Client: My target is a MORN repeat-containing protein from Corynebacterium. What is the site like?

Target sequence: MRGEIFYDSGELKYSGGTSIDPQTGDVYREGHGVEYYEDGTPKKVGVFQRRGLVYGCEFYPSGRLKSVATYNDPEDGAYYGPSYPVTGTFFDEEGQILHSGPFTISRSGIGWPRVVEPEGYGPLD

Starting minibinder: NKDDKKEFEKLKKEAQKYLKKIEEDGDEGDEEVDKKLDKIFKKMFLVAIKLLAGGEDAEQNLKIVQEVFKIFMKAVELKAKKKKKKKKKKKK

A model of the two together, with the target as the first chain:
């Protein structure tokens, strides 16, 4: 099923594959699609599950490629936070490779896991 | 790496074949075509990741990643156009 998800502002947030939770009626991401920044530029492109990417690309607000990665297993029932990258390539805004290979994730502390390597990747969302 | 570039070109041609079918037929929610495209894109992204990890010919490999992005975006755009056309029909 194809669908759209919107920011609270009314701007398009996601366009692509979706499903409907039969118990809540909530629309959630499932399949290939694009997530956008509020200004309409692509933010994430790939295959999604409810919590985020399964594999694909991320972009900076400038439109420059940020990453190409595979993400954690969507069938991992022990984890219900935002999806996180497992292996891939991370770029700076000039297009230089900053990291290529496994990502290191810290699950310690309160809140969602953090990417500790590569440094500068930023928070999960 | 030469084998990975060859695999990428094979996957690209295959993806373009299904995109052309969607464009021509107006693919009326054919779930099998969508599933095949999803598998192809998964493989294309995996091959692109392997090419970038290899580190050689970085400029060429980055162009390959950008090409995957362009092809994937076209697939999304084609599906979005079909949805807008359906919504206009229902409004009228």
């Amino acid at each position: 099923m194809r669908g759209e998800i919107f920011y609270d502002s009314g701007e398009l947030k996601y366009s692509g594959g979706t499903s409907i939770d039969p118990q809540t009626g909530d629309v959630y991401r499932e399949g290939h699609g694009v997530e956008y920044y509020e200004d309409g530029t692509p933010k994430k492109v790939g295959v999604f599950q409810r919590r985020g990417l399964v594999y694909g690309c991320e972009f900076y607000p400038s439109g420059r490629l940020k990453s190409v990665a595979t993400y954690n297993d969507p069938e991992d029932g022990a984890y219900y936070g935002p999806s996180y990258p497992v292996t891939g390539t991370f770029f700076d805004e000039e297009g230089q490779i900053l990291h290529s290979g496994p990502f290191t994730i810290s699950r310690s502390g309160i809140g969602w896991p953090r990417v500790v390597e590569p440094e500068g990747y930023g928070p999960l969302d | 790496n030469k084998d990975d570039k060859k695999e990428f070109e094979k996957l690209k041609k295959e993806a373009q074949k299904y995109l052309k079918k969607i464009e021509e037929d107006g693919d009326e929610g054919d779930e099998e075509v969508d599933k095949k495209l999803d598998k192809i894109f998964k493989k294309m992204f995996l091959v692109a990741i392997k090419l970038l990890a290899g580190g050689e010919d970085a400029e060429q490999n980055l162009k390959i990643v950008q090409e995957v992005f362009k092809i994937f975006m076209k697939a999304v755009e084609l599906k979005a156009k079909k949805k807008k056309k359906k919504k206009k029909k229902k409004k009228k």

Consultant: It lies mostly on beta strands, with a few loop residues. All the structures and outcomes we discuss are computed predictions, not measurements. Every substitution is in the binder, and each step is judged against the baseline, the best design so far.

Client: Before I put phenylalanine 69 to valine, in helix 3, on the order sheet, does it hurt binding?

Consultant: The start has no reliable pose, so Phe69 has no contacts to describe. No, it's predicted to help. Val69 rests against target Cys57 and Phe59, and its smaller size probably lets the helix settle onto the sheet. This becomes the baseline.

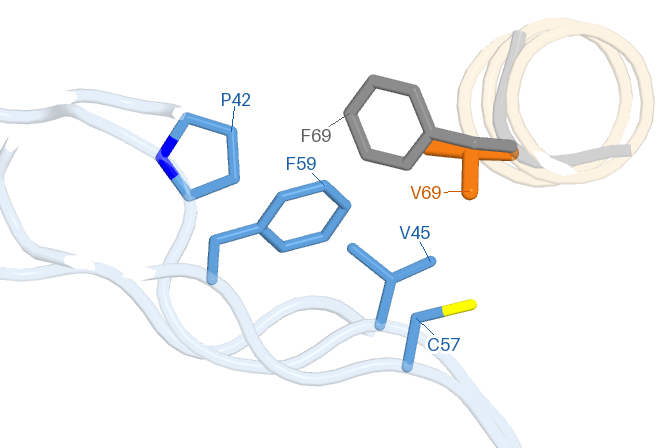
Phenylalanine 69 to valine, with the old side chain gray, the new one orange, and target Val45, Cys57 and Phe59 blue. Only one of the repeated predictions is pictured each time, with dashes for its possible hydrogen bonds; the text counts only contacts that most of the models share.

Client: Rate phenylalanine 72 to histidine as positive, negative or null for affinity.

Consultant: Phe72, in helix 3, covers target His32, Val45 and Gly46. Strongly negative, by prediction. No dependable pose remains, suggesting that this patch needs a nonpolar partner. Phe72 stays.

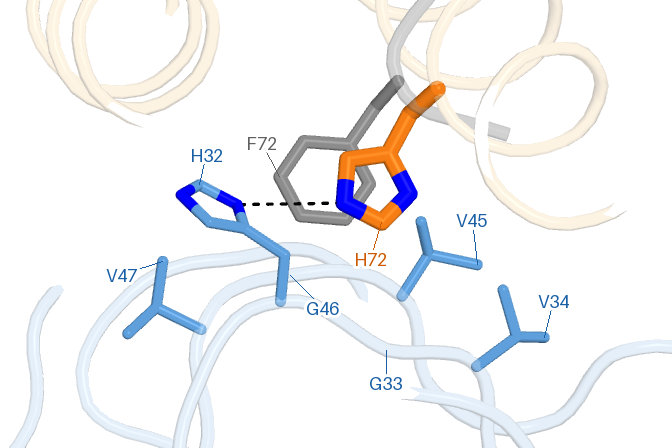
Phenylalanine 72 to histidine, with target His32, Val45 and Gly46.

Client: Can you tell me whether lysine 42 to aspartate, with lysine 83 to aspartate, damages the interface?

Consultant: Lys42, in helix 2, touches target Tyr55. Lys83, in helix 3, hydrogen-bonds to the target's Arg2 backbone and salt-bridges to its Glu4. No, predicted binding benefits greatly. Asp42 hydrogen-bonds to target His32 and Tyr55, while Asp83 lies against Arg2. Carboxylates plausibly suit these hydrogen-bond donors and the positive arginine, though neither substitution can take sole credit. Both join the baseline.

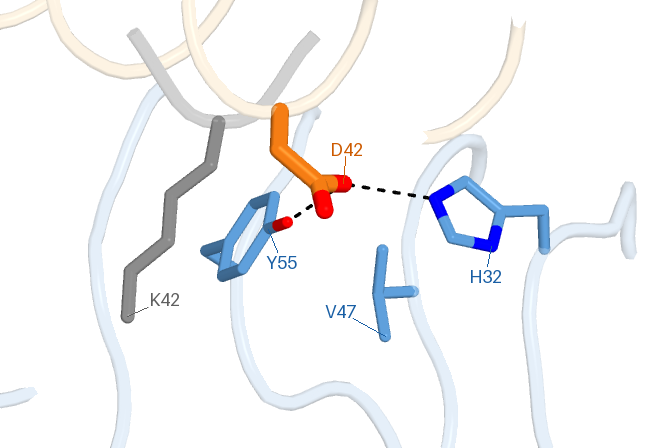
Lysine 42 to aspartate, with target His32, Val47 and Tyr55.

Client: Would leucine 46 to aspartate, plus aspartate 83 to leucine, disrupt binding?

Consultant: Leu46, in helix 2, grazes target Thr70, and Asp83 meets Arg2. Yes, modelled binding is badly disrupted. Asp46 finds no lasting partner, and Leu83 still touches Arg2 but lacks a complementary charge. Either could be responsible, and both are dropped.

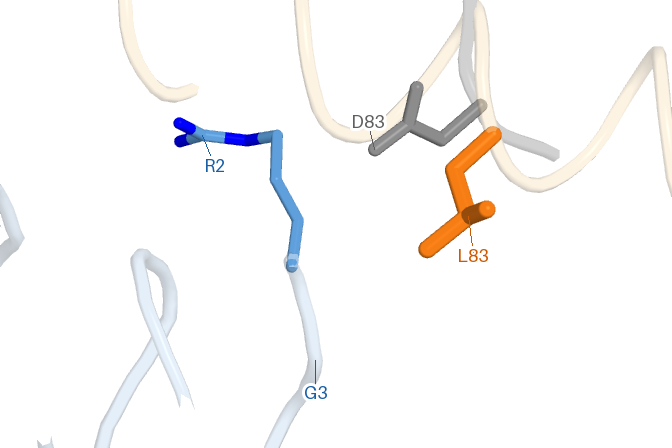
Aspartate 83 to leucine, with target Arg2 and Gly3.

Client: Before I order aspartate 42 to tyrosine with leucine 52 to tyrosine, does that hurt?

Consultant: Asp42 bonds to target His32 and Tyr55, while Leu52, further along helix 2, contacts target Val68, Thr89 and Phe91. Yes, predicted binding suffers. Tyr42 still touches Tyr55 but loses the hydrogen bonds, and Tyr52 trades target Val68 for Ile97. The missing bonds or the added bulk may be the cost, and neither tyrosine is kept.

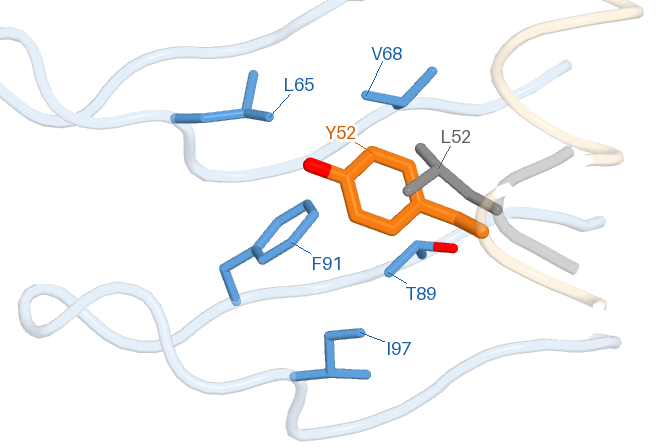
Leucine 52 to tyrosine, with target Val68, Thr89, Phe91 and Ile97.

Client: Is valine 65 to phenylalanine positive, negative or null?

Consultant: Val65, in helix 3, sits against target Leu65 and Val68. Negative, the prediction says. The ring also reaches target Cys57, but binder Phe45 loses that residue and other helix 2 contacts slip, which suggests crowding. Val65 stays.

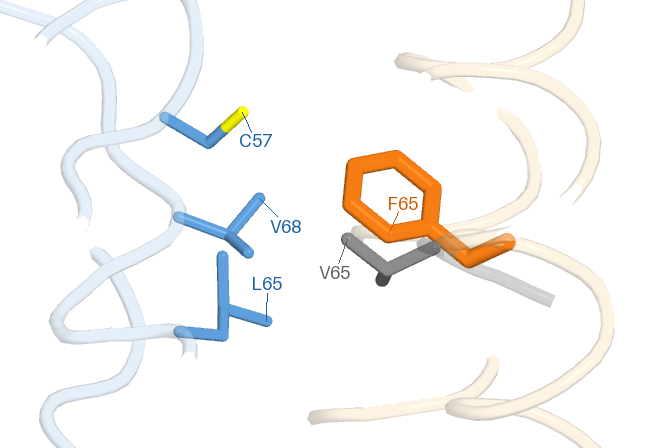
Valine 65 to phenylalanine, with target Cys57, Leu65 and Val68.

Client: Does phenylalanine 45 to methionine damage the interface?

Consultant: Phe45, in helix 2, spans target Gly46, Tyr55, Gly56 and Cys57. Yes, binding is expected to suffer. Methionine keeps all but Gly46. Glycines leave the backbone exposed, and a flat ring probably covers it better than a flexible chain. Phe45 remains.

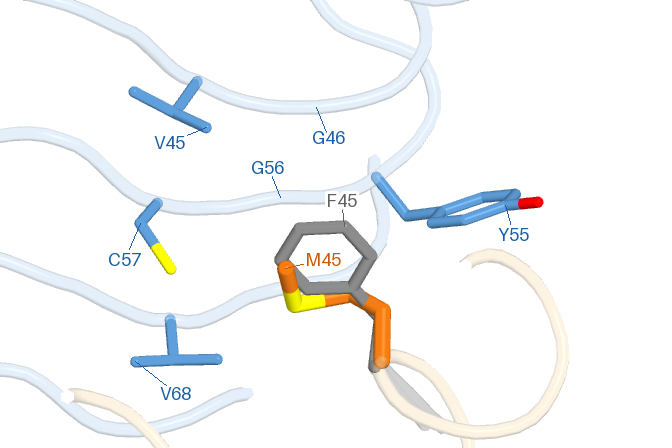
Phenylalanine 45 to methionine, with target Gly46, Tyr55, Gly56 and Cys57.

Client: Would phenylalanine 45 to leucine, with valine 69 to tryptophan, disrupt binding?

Consultant: Phe45 covers that glycine-rich patch, and Val69 meets target Cys57 and Phe59. Yes, the predicted disruption is severe, leaving no reliable pose. Tryptophan may be too large, as the original Phe69 seems to be, but losing the ring at 45 could also matter. The baseline stands.

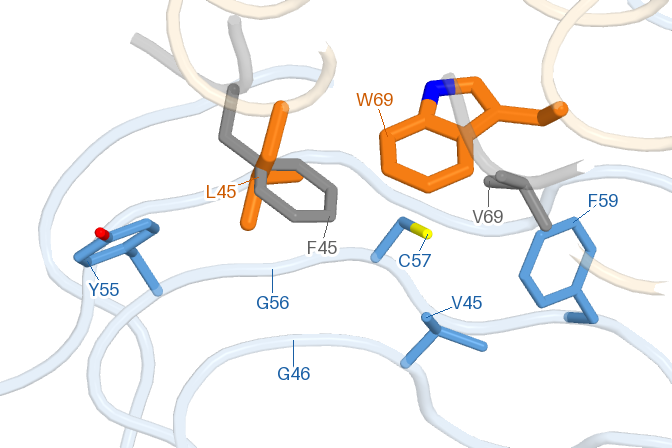
Phenylalanine 45 to leucine and valine 69 to tryptophan, with target Gly46, Tyr55, Cys57 and Phe59.

Client: Before isoleucine 49 to tryptophan and valine 76 to histidine go on the order sheet, do they hurt?

Consultant: Ile49, in helix 2, touches target Val68 and Ala69; Val76, in helix 3, touches target Ser15 and Val34. Yes, computed binding suffers. Trp49 spreads toward target Tyr55 and hydrogen-bonds to the Ala69 backbone, and His76 bonds to target Tyr36. But the pose shifts and binder Asp42 loses Tyr55, so the new bonds apparently don't repay the displacement. Neither is kept.

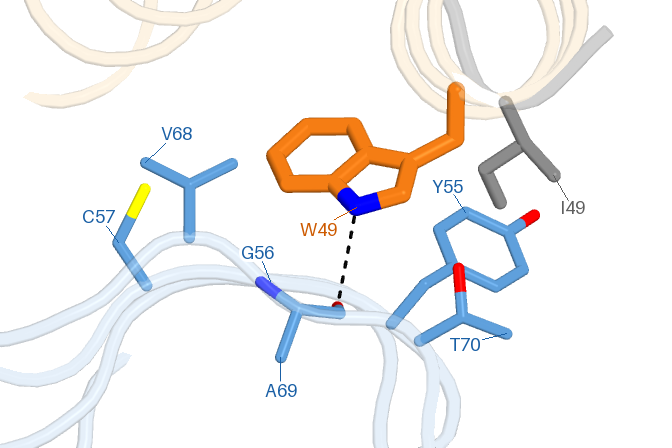
Isoleucine 49 to tryptophan, the old binder overlaid on the new pose, with target Tyr55, Val68 and Ala69.

Client: Rate isoleucine 49 to methionine, together with phenylalanine 72 to methionine.

Consultant: Ile49 meets target Val68 and Ala69, and Phe72 now covers target His32, Gly33, Val34, Val45 and Gly46. Null for predicted affinity, most likely. Met49 keeps the same partners, and Met72 retains His32, Val45 and Gly46. Nonpolar bulk may therefore matter more at 72 than aromaticity. The baseline is unchanged.

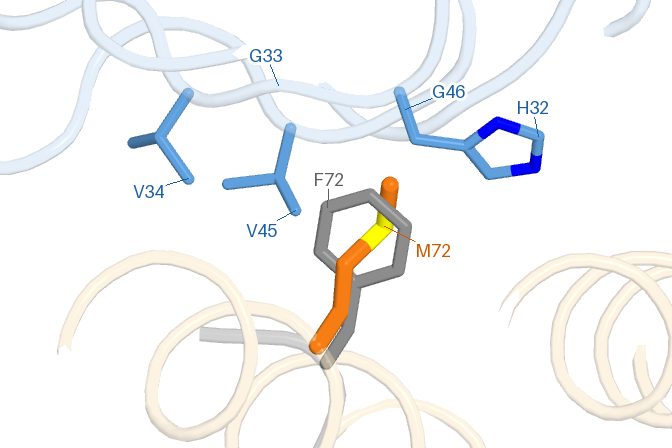
Phenylalanine 72 to methionine, with target His32, Gly33, Val34, Val45 and Gly46.

Client: Can you say whether phenylalanine 72 to tyrosine, with lysine 84 to tyrosine, damages the interface?

Consultant: Phe72 occupies that same patch, and Lys84, in helix 3, just brushes target Glu4. Yes, predicted binding suffers greatly. Tyr72 hydrogen-bonds to the backbone of target Gly33 and Gly46, while Tyr84 has no stable contact. Burying a hydroxyl may cost more than those bonds return, though losing the positive charge near Glu4 could contribute. Both are dropped.

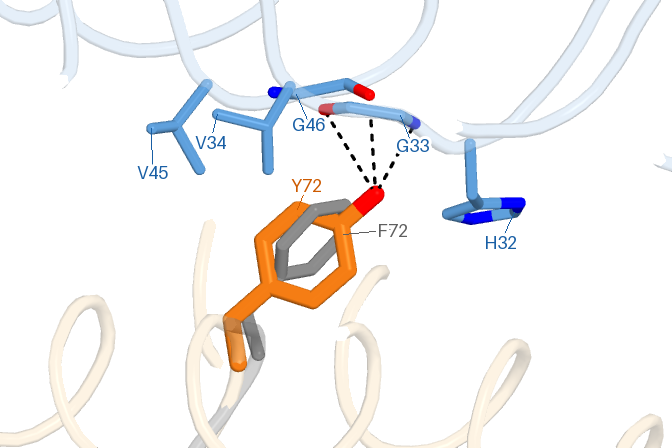
Phenylalanine 72 to tyrosine, with target His32, Gly33 and Gly46.

Client: Would isoleucine 49 to valine, plus aspartate 83 to tyrosine, disrupt binding?

Consultant: Ile49 rests on target Val68 and Ala69, and Asp83 on Arg2. Yes, modelled binding falls sharply. Val49 hardly reaches Val68, Tyr83 offers Arg2 contact without charge, and binder Phe45 loses target Gly46 and Cys57. Shorter reach and lost attraction are both plausible causes. The baseline stands.

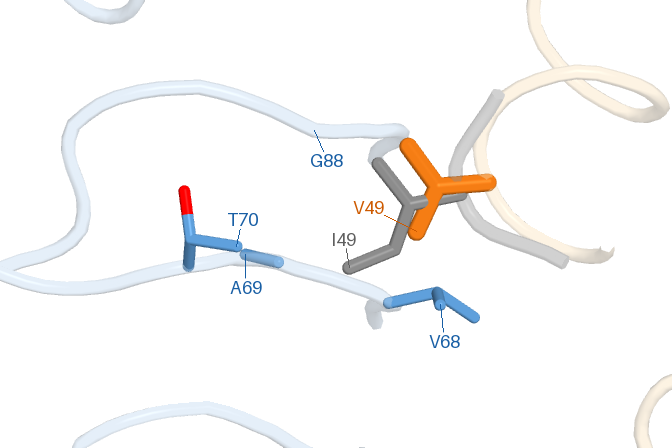
Isoleucine 49 to valine, with target Val68 and Ala69.

Client: Before I order aspartate 38 to serine, does it hurt?

Consultant: Asp38, in helix 2, leans on target His32 and hydrogen-bonds to it through its own backbone. Yes, predicted binding suffers badly. Serine keeps the bond but loses the packing. Losing the charge may matter too, since the contacts hardly explain so large a drop. Asp38 stays.

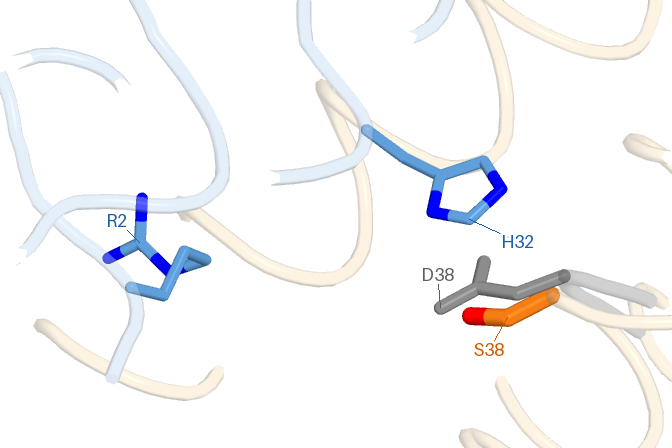
Aspartate 38 to serine, with target Arg2 and His32.

Client: Positive, negative or null for aspartate 83 to glutamate?

Consultant: Asp83 lies against target Arg2. Null is the prediction. Glu83 only skims the arginine, so negative charge may count for more here than close fit. The baseline keeps Asp83.

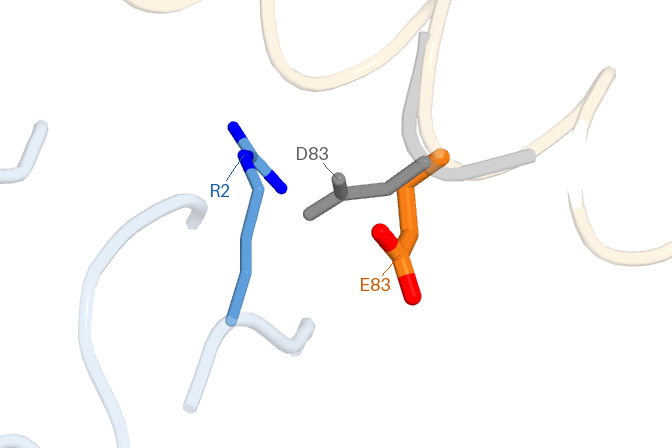
Aspartate 83 to glutamate, with target Arg2.

Client: Does valine 76 to isoleucine, with alanine 80 to valine, damage the interface?

Consultant: Val76 contacts target Ser15 and Val34, and Ala80, a helical turn later, scarcely reaches Ser15. No, binding is predicted to benefit. Ile76 adds target His32 and Gly33, Val80 meets target Glu4, and binder Asp34 gains a salt bridge to Arg2. Slightly larger side chains probably fill spare room, though their effects can't be separated. Both enter the baseline.

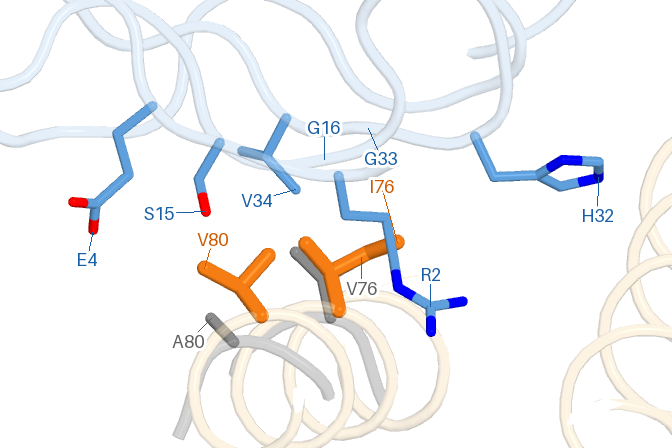
Valine 76 to isoleucine and alanine 80 to valine, with target Glu4, Ser15, His32, Gly33 and Val34.

Client: Would alanine 58 to methionine, with leucine 62 to isoleucine, disrupt binding?

Consultant: Early in helix 3, Ala58 grazes target Ile97, and Leu62 touches target Leu65 and Phe91. No, computed binding looks undisturbed. Met58 settles against Ile97 while Ile62 loses Leu65, so gain and loss may cancel. Neither is carried forward.

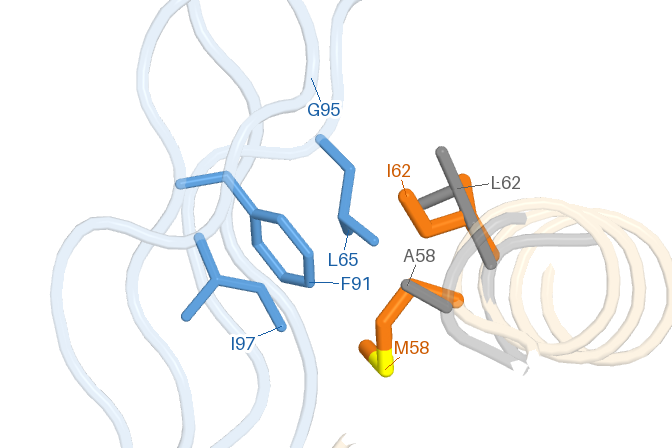
Leucine 62 to isoleucine and alanine 58 to methionine, with target Leu65, Phe91 and Ile97.

Client: Before I list aspartate 38 to phenylalanine with leucine 62 to isoleucine, do they hurt?

Consultant: Asp38 holds target His32, and Leu62 meets target Leu65 and Phe91. Yes, predicted binding suffers. Phe38 touches His32 without the backbone bond, and binder Asp34 loses its salt bridge. Ile62 keeps its partners and adds target Gly95, so I suspect position 38, though this pair doesn't isolate it. Both are dropped.

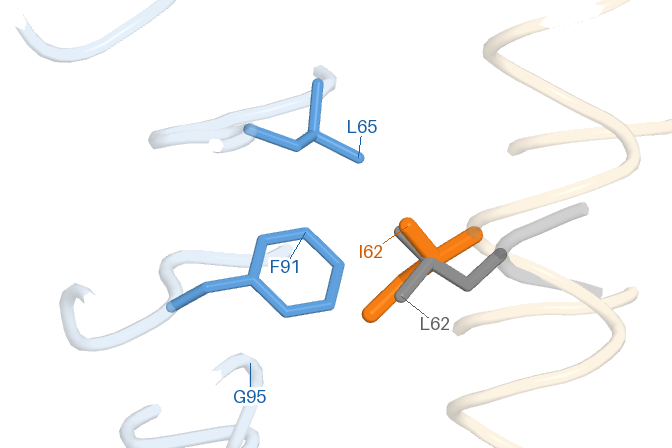
Leucine 62 to isoleucine, with target Leu65, Phe91 and Gly95.

Client: Rate methionine 73 to isoleucine, with lysine 79 to serine.

Consultant: In helix 3, Met73 contacts target Val34, Pro42 and Val45, and Lys79 lies along target Arg2. Negative for predicted affinity. Ile73 keeps those partners, Ser79 hydrogen-bonds to Arg2, and the arginine swaps binder Asp34 for Asp38 in a salt bridge. Binder Ile49 loses target Val68 and Ala69, which may outweigh the new bond. Neither is kept.

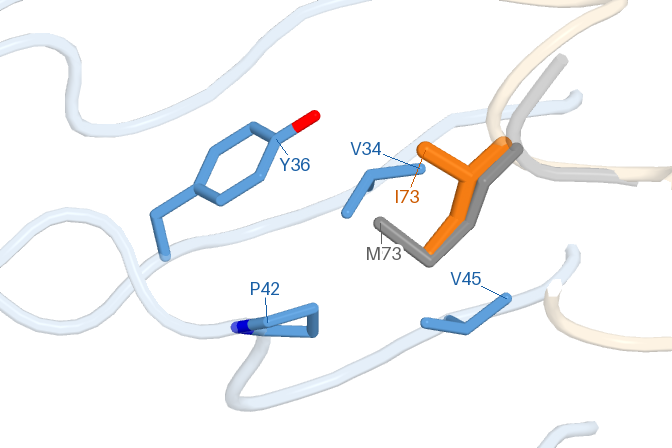
Methionine 73 to isoleucine, with target Val34, Pro42 and Val45.

Client: Which design comes out best?

Consultant: The one carrying Asp42, Val69, Ile76, Val80 and Asp83. It has a confidently modelled interface and is predicted to bind far better than the start.

Final sequence: NKDDKKEFEKLKKEAQKYLKKIEEDGDEGDEEVDKKLDKIFDKMFLVAIKLLAGGEDAEQNLKIVQEVVKIFMKAIELKVKKDKKKKKKKKK

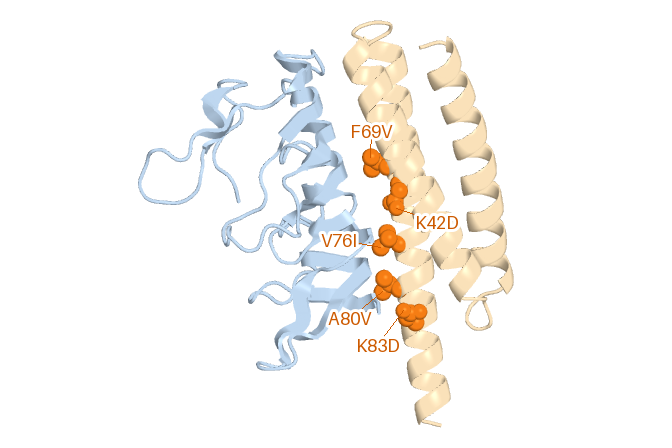
The final complex, target pale blue and binder pale orange, with side chains that differ from the start as orange spheres.

Client: So what does this target want from a binder?

Consultant: The predictions favor a closely fitted nonpolar face on helices 2 and 3. On the binder, that means a flat ring at 45, phenylalanine or perhaps methionine at 72, small valines at 65 and 69, and medium nonpolar chains at 49, 52, 62 and 73, with Ile76 and Val80 together.

Beside that face they favor acids: binder Asp38 and Asp42 by target His32 and Tyr55, and aspartate or glutamate at 83. In the final model, binder Asp34 and Asp83 salt-bridge to target Arg2, and binder Lys84 to target Glu4.

They disfavor large rings at 65 and 69, polar rings at 72, and removing the acids at 38, 42 or 83, although several of these warnings rest on paired substitutions. An added hydrogen bond is no assurance of better predicted binding when existing contacts are lost along with it.